# Minibinder designs against alpha-toxin Bot9

The target was alpha-toxin Bot9 from *Buthus occitanus tunetanus*.

Target sequence: AEIKVRDGYIVYPNNCVYHCGLNPYCNDLCTKNGAKSGYCQWLTKWGNACYCYALPEKVPIKDPSYKCYS

Starting binder: NSLLQAEREVIVLVIVARRLLREVESGEISEAEFKARIDALGAKFSTADAKERVEKIKATPPAEVRQLLELSRAYFRALAEKFGKAEEFDRN

Every structure and outcome here came from computational prediction, not from an assay.

## 1. A6E and L68F

Together, A6E and L68F left predicted binding about the same. On binder helix 4, Phe68 kept leucine's packing against target Leu43 and Lys45 and also reached Thr44. On helix 1, Glu6 only grazed target Leu22, where alanine had packed, and binder Leu3 lost target Pro24. Gains and losses may have cancelled. The starting binder remained the template, the best design so far.

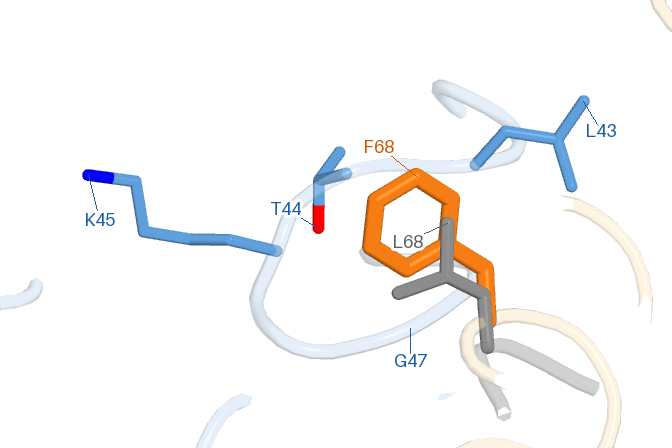
L68F beside target Leu43, Thr44, Lys45 and Gly47, with the old side chain gray, the new one orange and target residues blue. These views use one predicted model apiece and draw its polar contacts as dashes; the description keeps to bonds found in a majority of the models.

## 2. D49E and R53K

The helix 3 mutations D49E and R53K were predicted to improve binding. Asp49 had packed against target Leu22; the longer Glu49 also lay against Asn23 and hydrogen-bonded to its backbone. Lys53 preserved arginine's bonds to target Asn23 and the Cys40 backbone, along with its packing on Trp42. Glutamate's extra reach was a plausible cause, though neither mutation was tested alone. This design became the template.

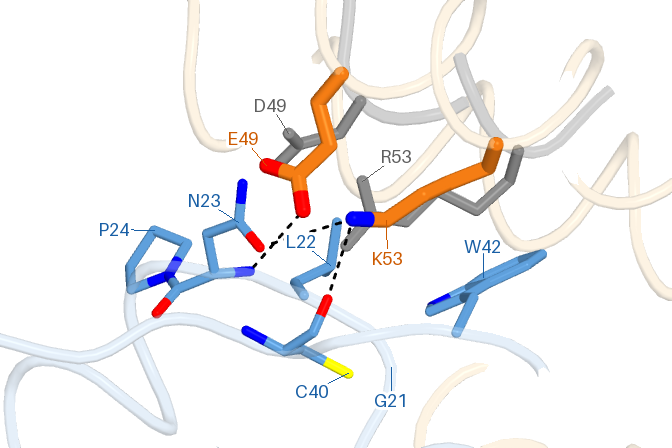
D49E and R53K with target Leu22, Asn23, Cys40 and Trp42.

## 3. A6I, E49S and Y75D

Combining A6I, E49S and Y75D was predicted to weaken binding greatly, and the binder could not be placed reliably. In the template, Ala6 had hardly touched the target, but Glu49 had engaged target Leu22 and Asn23, and Tyr75 on helix 4 had covered target Cys20, Gly21 and Tyr25. Short polar replacements may have given up too much packing at once.

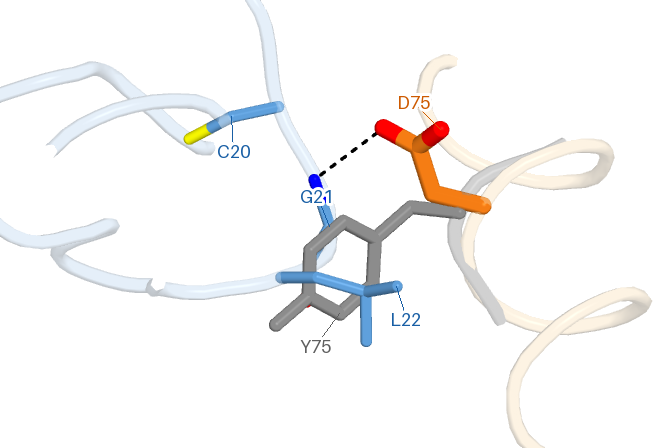
Y75D near target Cys20, Gly21 and Leu22, with the old binder laid onto the new pose.

## 4. L68F and Y75V

L68F with Y75V was predicted to impair binding. Val75 only brushed target Cys20 and Gly21 and lacked tyrosine's hydrogen bond to the Leu22 backbone. Phe68 traded target Thr44 and Lys45 for Trp42 and Asn48, while binder Ile57 and Leu69 lost their packing on target Trp42 and Leu43, respectively. The cost may have come from this wider rearrangement as well as the missing tyrosine ring.

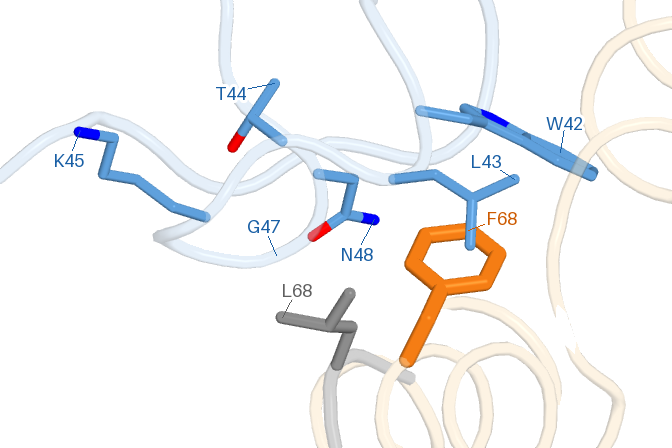
L68F among target Trp42, Leu43, Thr44, Lys45, Gly47 and Asn48.

## 5. A6E and L68F

On the current template, A6E and L68F made little difference to predicted binding. Glu6, like alanine, was barely in reach of target Leu22. Phe68 held target Leu43, Thr44 and Lys45 but not Gly47. Binder Val14 gained packing on target Trp42 and binder Glu52 a bond to target Asn23, perhaps offset by hydrogen bonds lost from helix 4. The template was unchanged.

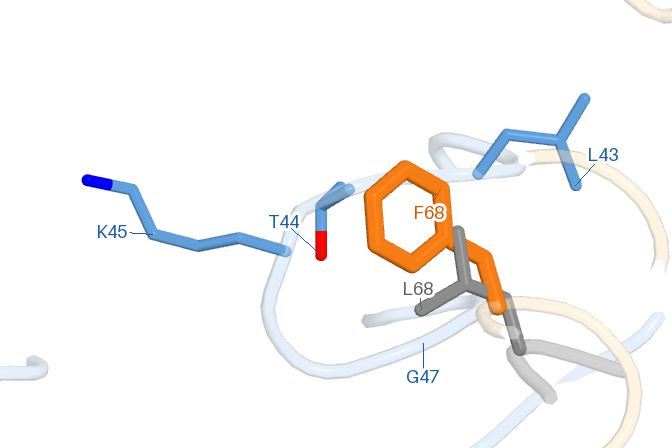
L68F with target Leu43, Thr44, Lys45 and Gly47.

## 6. V65W, L71H and Y75L

V65W, L71H and Y75L, all on helix 4, weakened predicted binding, and no dependable pose emerged. Val65 had only skimmed target Leu43, whereas Leu71 had rested against target His19, Trp46 and Gly47. Added bulk at 65, a more polar ring at 71 or the loss of Tyr75's contacts could each have contributed.

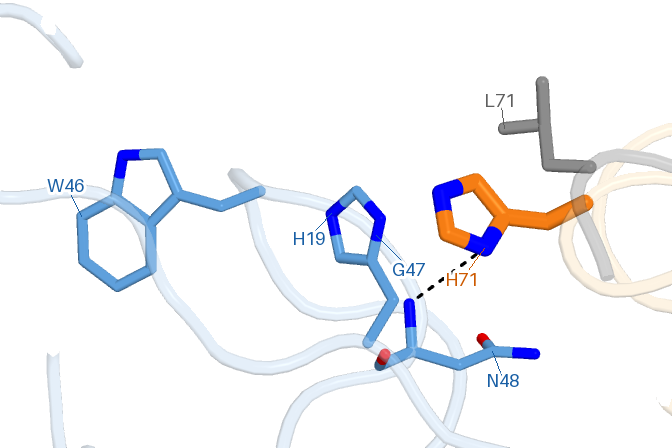
L71H near target His19, Trp46, Gly47 and Asn48, with the old binder overlaid on the new pose.

## 7. K53M and L68R

With K53M and L68R, binding was predicted to weaken. Met53 still packed against target Trp42 but, having no amino group, lost lysine's bonds to Asn23 and the Cys40 backbone. Arg68 bonded to the target Leu43 backbone while giving up Lys45 and Gly47. The missing bonds at 53 and a positive charge near target Lys45 were both plausible costs.

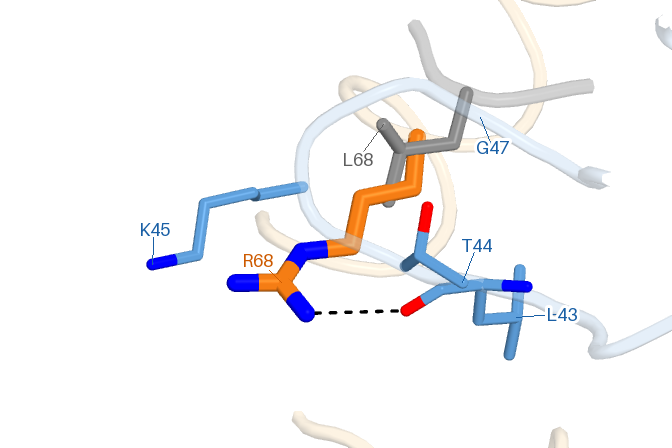
L68R alongside target Leu43, Thr44, Lys45 and Gly47.

## 8. K51R and L68F

K51R and L68F were predicted to strengthen binding. Position 51, on helix 3, made no lasting target contact as either residue. Phe68 lay against target Leu43, Thr44 and Lys45, releasing Gly47. Binder Val14 reached target Trp42, and binder Glu49 and Glu52 gained hydrogen bonds to target Asn23. Much of this had also occurred in design 5 without benefit, so the contacts did not fully explain the gain. Both mutations entered the template.

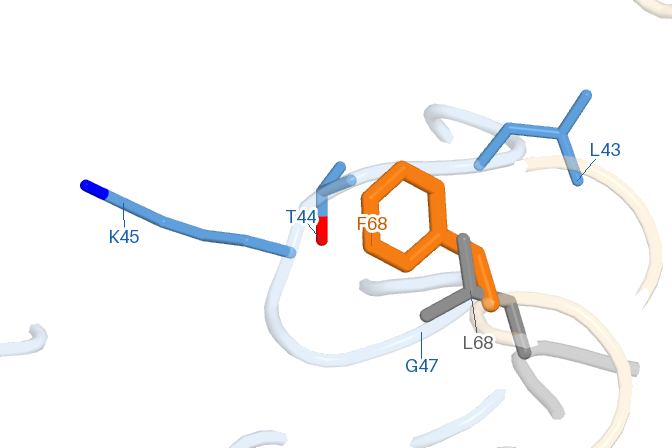
L68F shown with target Leu43, Thr44, Lys45 and Gly47.

## 9. E49T and F76I

E49T and F76I sharply impaired predicted binding and left the pose uncertain. Glu49 had bonded to both the backbone and side chain of target Asn23, and Phe76 on helix 4 had packed against target Gly21, Trp42 and Asn48. The smaller, beta-branched replacements probably could not span the same distances.

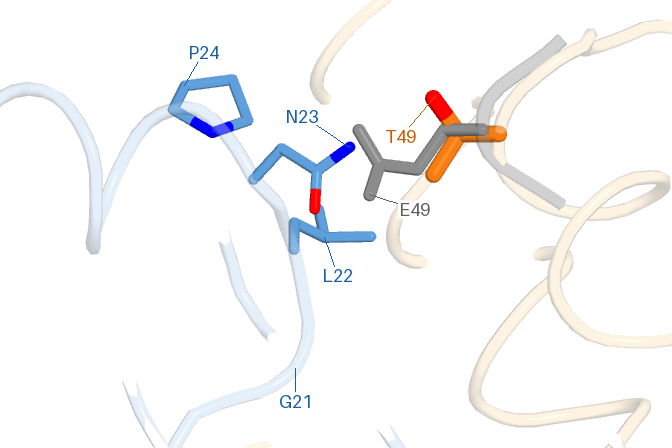
E49T beside target Gly21, Leu22, Asn23 and Pro24.

## 10. F68S and L71N

The pair F68S and L71N was predicted to weaken binding. Ser68 hydrogen-bonded to target Leu43 and Asn48 but lost phenylalanine's packing on Thr44 and Lys45. Asn71 kept target Gly47 and exchanged Trp46 for His19. Binder Glu49 and Glu52 also lost bonds to target Asn23. The new polar contacts apparently did not repay these losses.

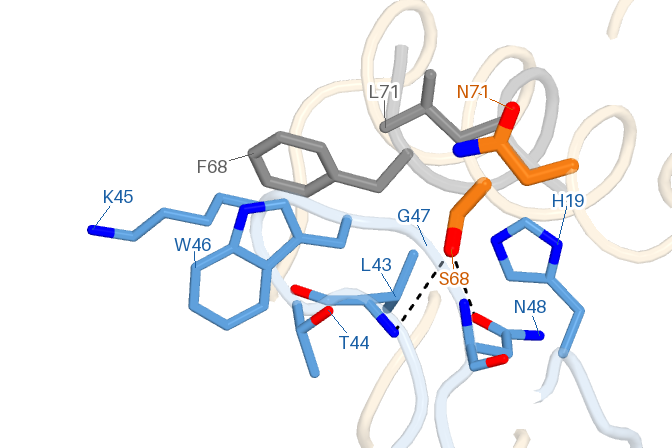
F68S and L71N with target His19 and the stretch from Leu43 to Asn48.

## 11. E7W, E49Y and F68Q

E7W, E49Y and F68Q were predicted to impair binding slightly. Trp7 on helix 1 packed against target Leu22, as glutamate had. Tyr49 bonded to target Gly21 and Trp42 instead of Asn23, which also lost its bonds to binder Glu52 and Lys53. Gln68 kept phenylalanine's packing partners and added a bond to the target Gly47 backbone. Side chains long enough to preserve packing may have limited the damage.

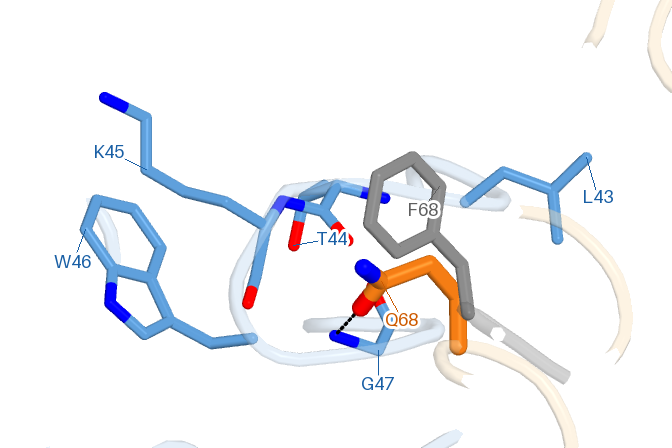
F68Q next to target Leu43, Thr44, Lys45, Trp46 and Gly47.

## 12. E49K and K53F

After E49K and K53F, predicted binding was far weaker, with no trustworthy placement of the binder. Glu49 and Lys53 had both hydrogen-bonded to target Asn23. Reversing the charge of one and replacing the other with a nonpolar ring likely dismantled that polar cluster.

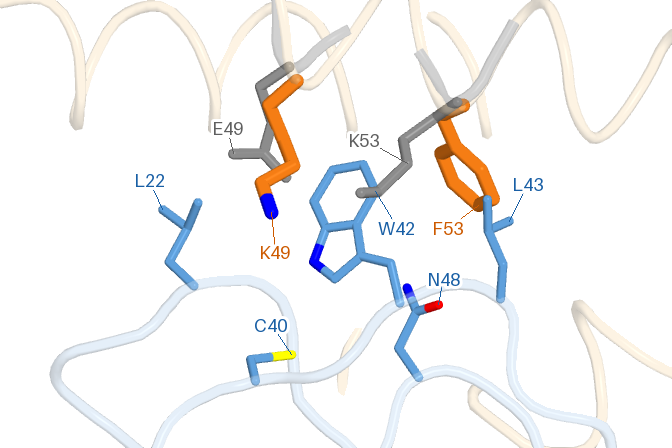
E49K and K53F near target Leu22, Cys40, Trp42 and Leu43, with the old binder superimposed on the new pose.

## 13. L4E, A6E and Y75V

L4E, A6E and Y75V were predicted to improve binding greatly. On helix 1, position 4 had no steady target contact before or after, and Glu6 merely grazed target Leu22 and Pro24. Val75 kept tyrosine's packing on target His19 and Cys20 but lost Gly21. Binder Leu69 gained packing on target Trp42, and binder Ser72 on target Asn48.

Helix 4 may have settled more snugly, but these modest changes did not explain so large a gain. Val75 and Phe68 had also been paired in design 4, which fared worse, so any benefit from valine seemed to depend on the rest of the binder. All three mutations joined the template.

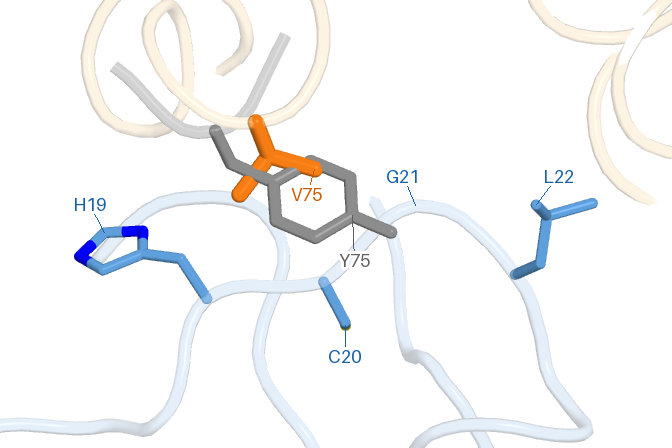
Y75V with target His19, Cys20, Gly21 and Leu22.

## 14. F68N and L71N

F68N and L71N were predicted to impair binding severely, and the pose was unreliable. Between them, Phe68 and Leu71 had covered the target loop from Leu43 to Gly47. As in design 10, small polar side chains seemed poor substitutes for this hydrophobic pair.

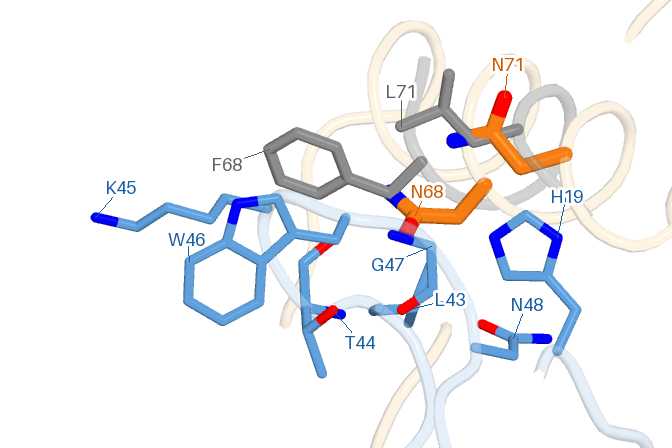
F68N and L71N beside target His19 and residues Leu43 through Asn48.

## 15. K53F, V65T and L71N

The design carrying K53F, V65T and L71N was predicted to bind much more weakly, and its contacts could not be assigned with confidence. Phenylalanine could not supply Lys53's hydrogen bonds to target Asn23 and Cys40, and asparagine offered less nonpolar surface than Leu71 had presented to target Trp46. Val65 had scarcely met target Leu43, though a contribution from its mutation could not be excluded.

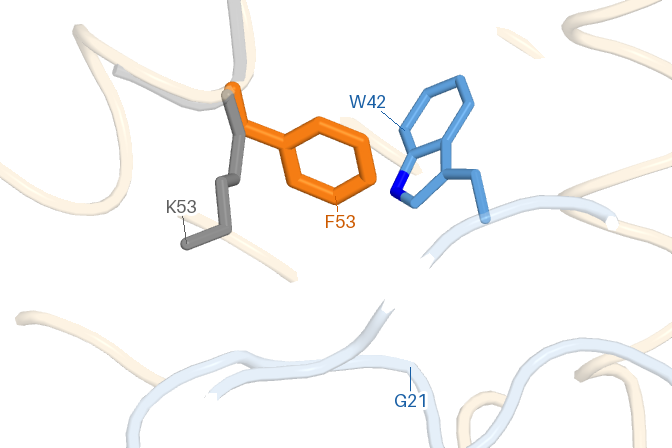
K53F near target Gly21 and Trp42, with the old binder laid over the new pose.

## 16. E49L, K53W and F68W

E49L, K53W and F68W brought a large drop in predicted binding, with no convincing pose. The hydrophobic replacements on helix 3 probably disrupted the bonds from Glu49 and Lys53 to target Asn23. The tryptophans may also have crowded target Trp42 and Leu43, where Lys53 and Phe68 had packed.

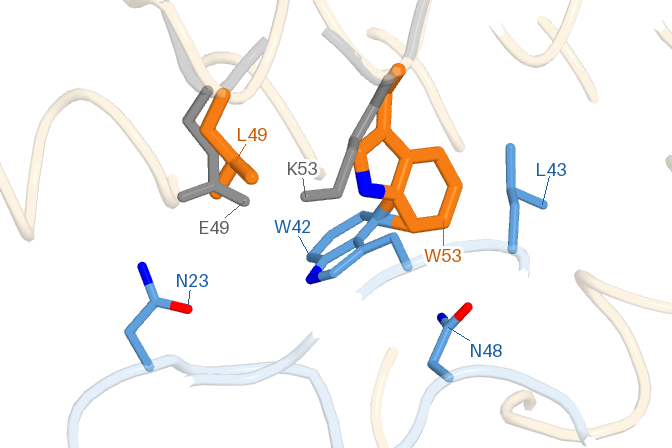
K53W and E49L with target Asn23, Trp42, Leu43 and Asn48, the old binder overlaid on the new pose.

## 17. E49K, K53M and F68H

E49K, K53M and F68H were predicted to weaken binding greatly, leaving the binder's placement in doubt. The mutations again removed the Glu49 and Lys53 pair that had engaged target Asn23, while a more polar ring replaced Phe68 along target Leu43, Thr44 and Lys45. Their separate effects could not be distinguished, and the template was retained.

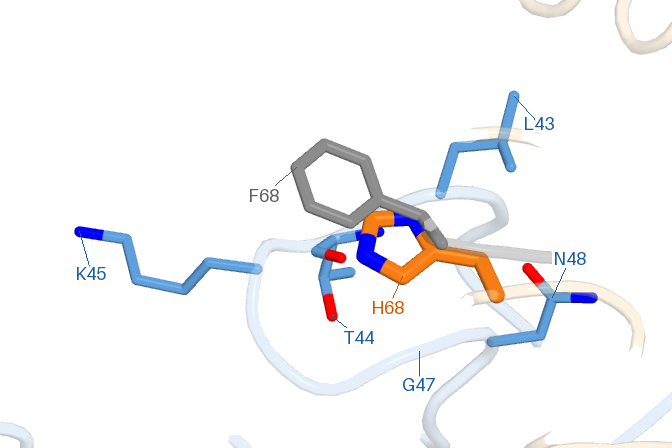
F68H among target Leu43, Thr44, Lys45, Gly47 and Asn48.

## The final design and what the target favored

Design 13 was the best overall, with far stronger predicted binding than the starting binder. It carried L4E, A6E, D49E, K51R, R53K, L68F and Y75V.

Final binder: NSLEQEEREVIVLVIVARRLLREVESGEISEAEFKARIDALGAKFSTAEAREKVEKIKATPPAEVRQFLELSRAVFRALAEKFGKAEEFDRN

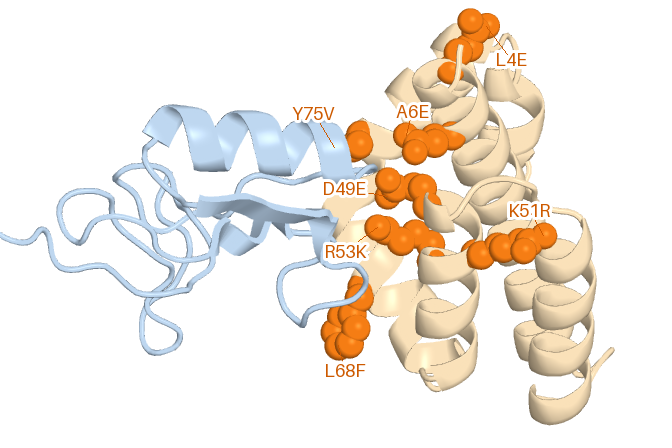
The whole final complex, with the target pale blue, the binder pale orange and side chains that differ from the start as orange spheres.

The predictions favored a largely hydrophobic face against the target's loops. Binder Val10, Leu13, Val14, Ile57, Leu69 and Phe76 surrounded target Trp42, while binder Glu7 and Val10 covered target Leu22, although most of these positions were never varied. Along target Leu43 to Gly47, the preference was for substantial nonpolar side chains: phenylalanine or leucine at binder position 68 and leucine at 71. Binder Ser72 supplied hydrogen bonds to target His19 and Asn48, and position 75 accepted tyrosine or, in a suitable background, valine.

Beside that face, the predictions favored long polar side chains around target Asn23: glutamate at binder positions 49 and 52, and at 53 a donor such as lysine that also reached the target Cys40 backbone and lay against Trp42. Every design combined mutations, so these preferences remained inferences. The changes to avoid were hydrophobic residues at 53, small polar residues at both 68 and 71, and shortening Glu49 while also removing an aromatic ring at 75 or 76.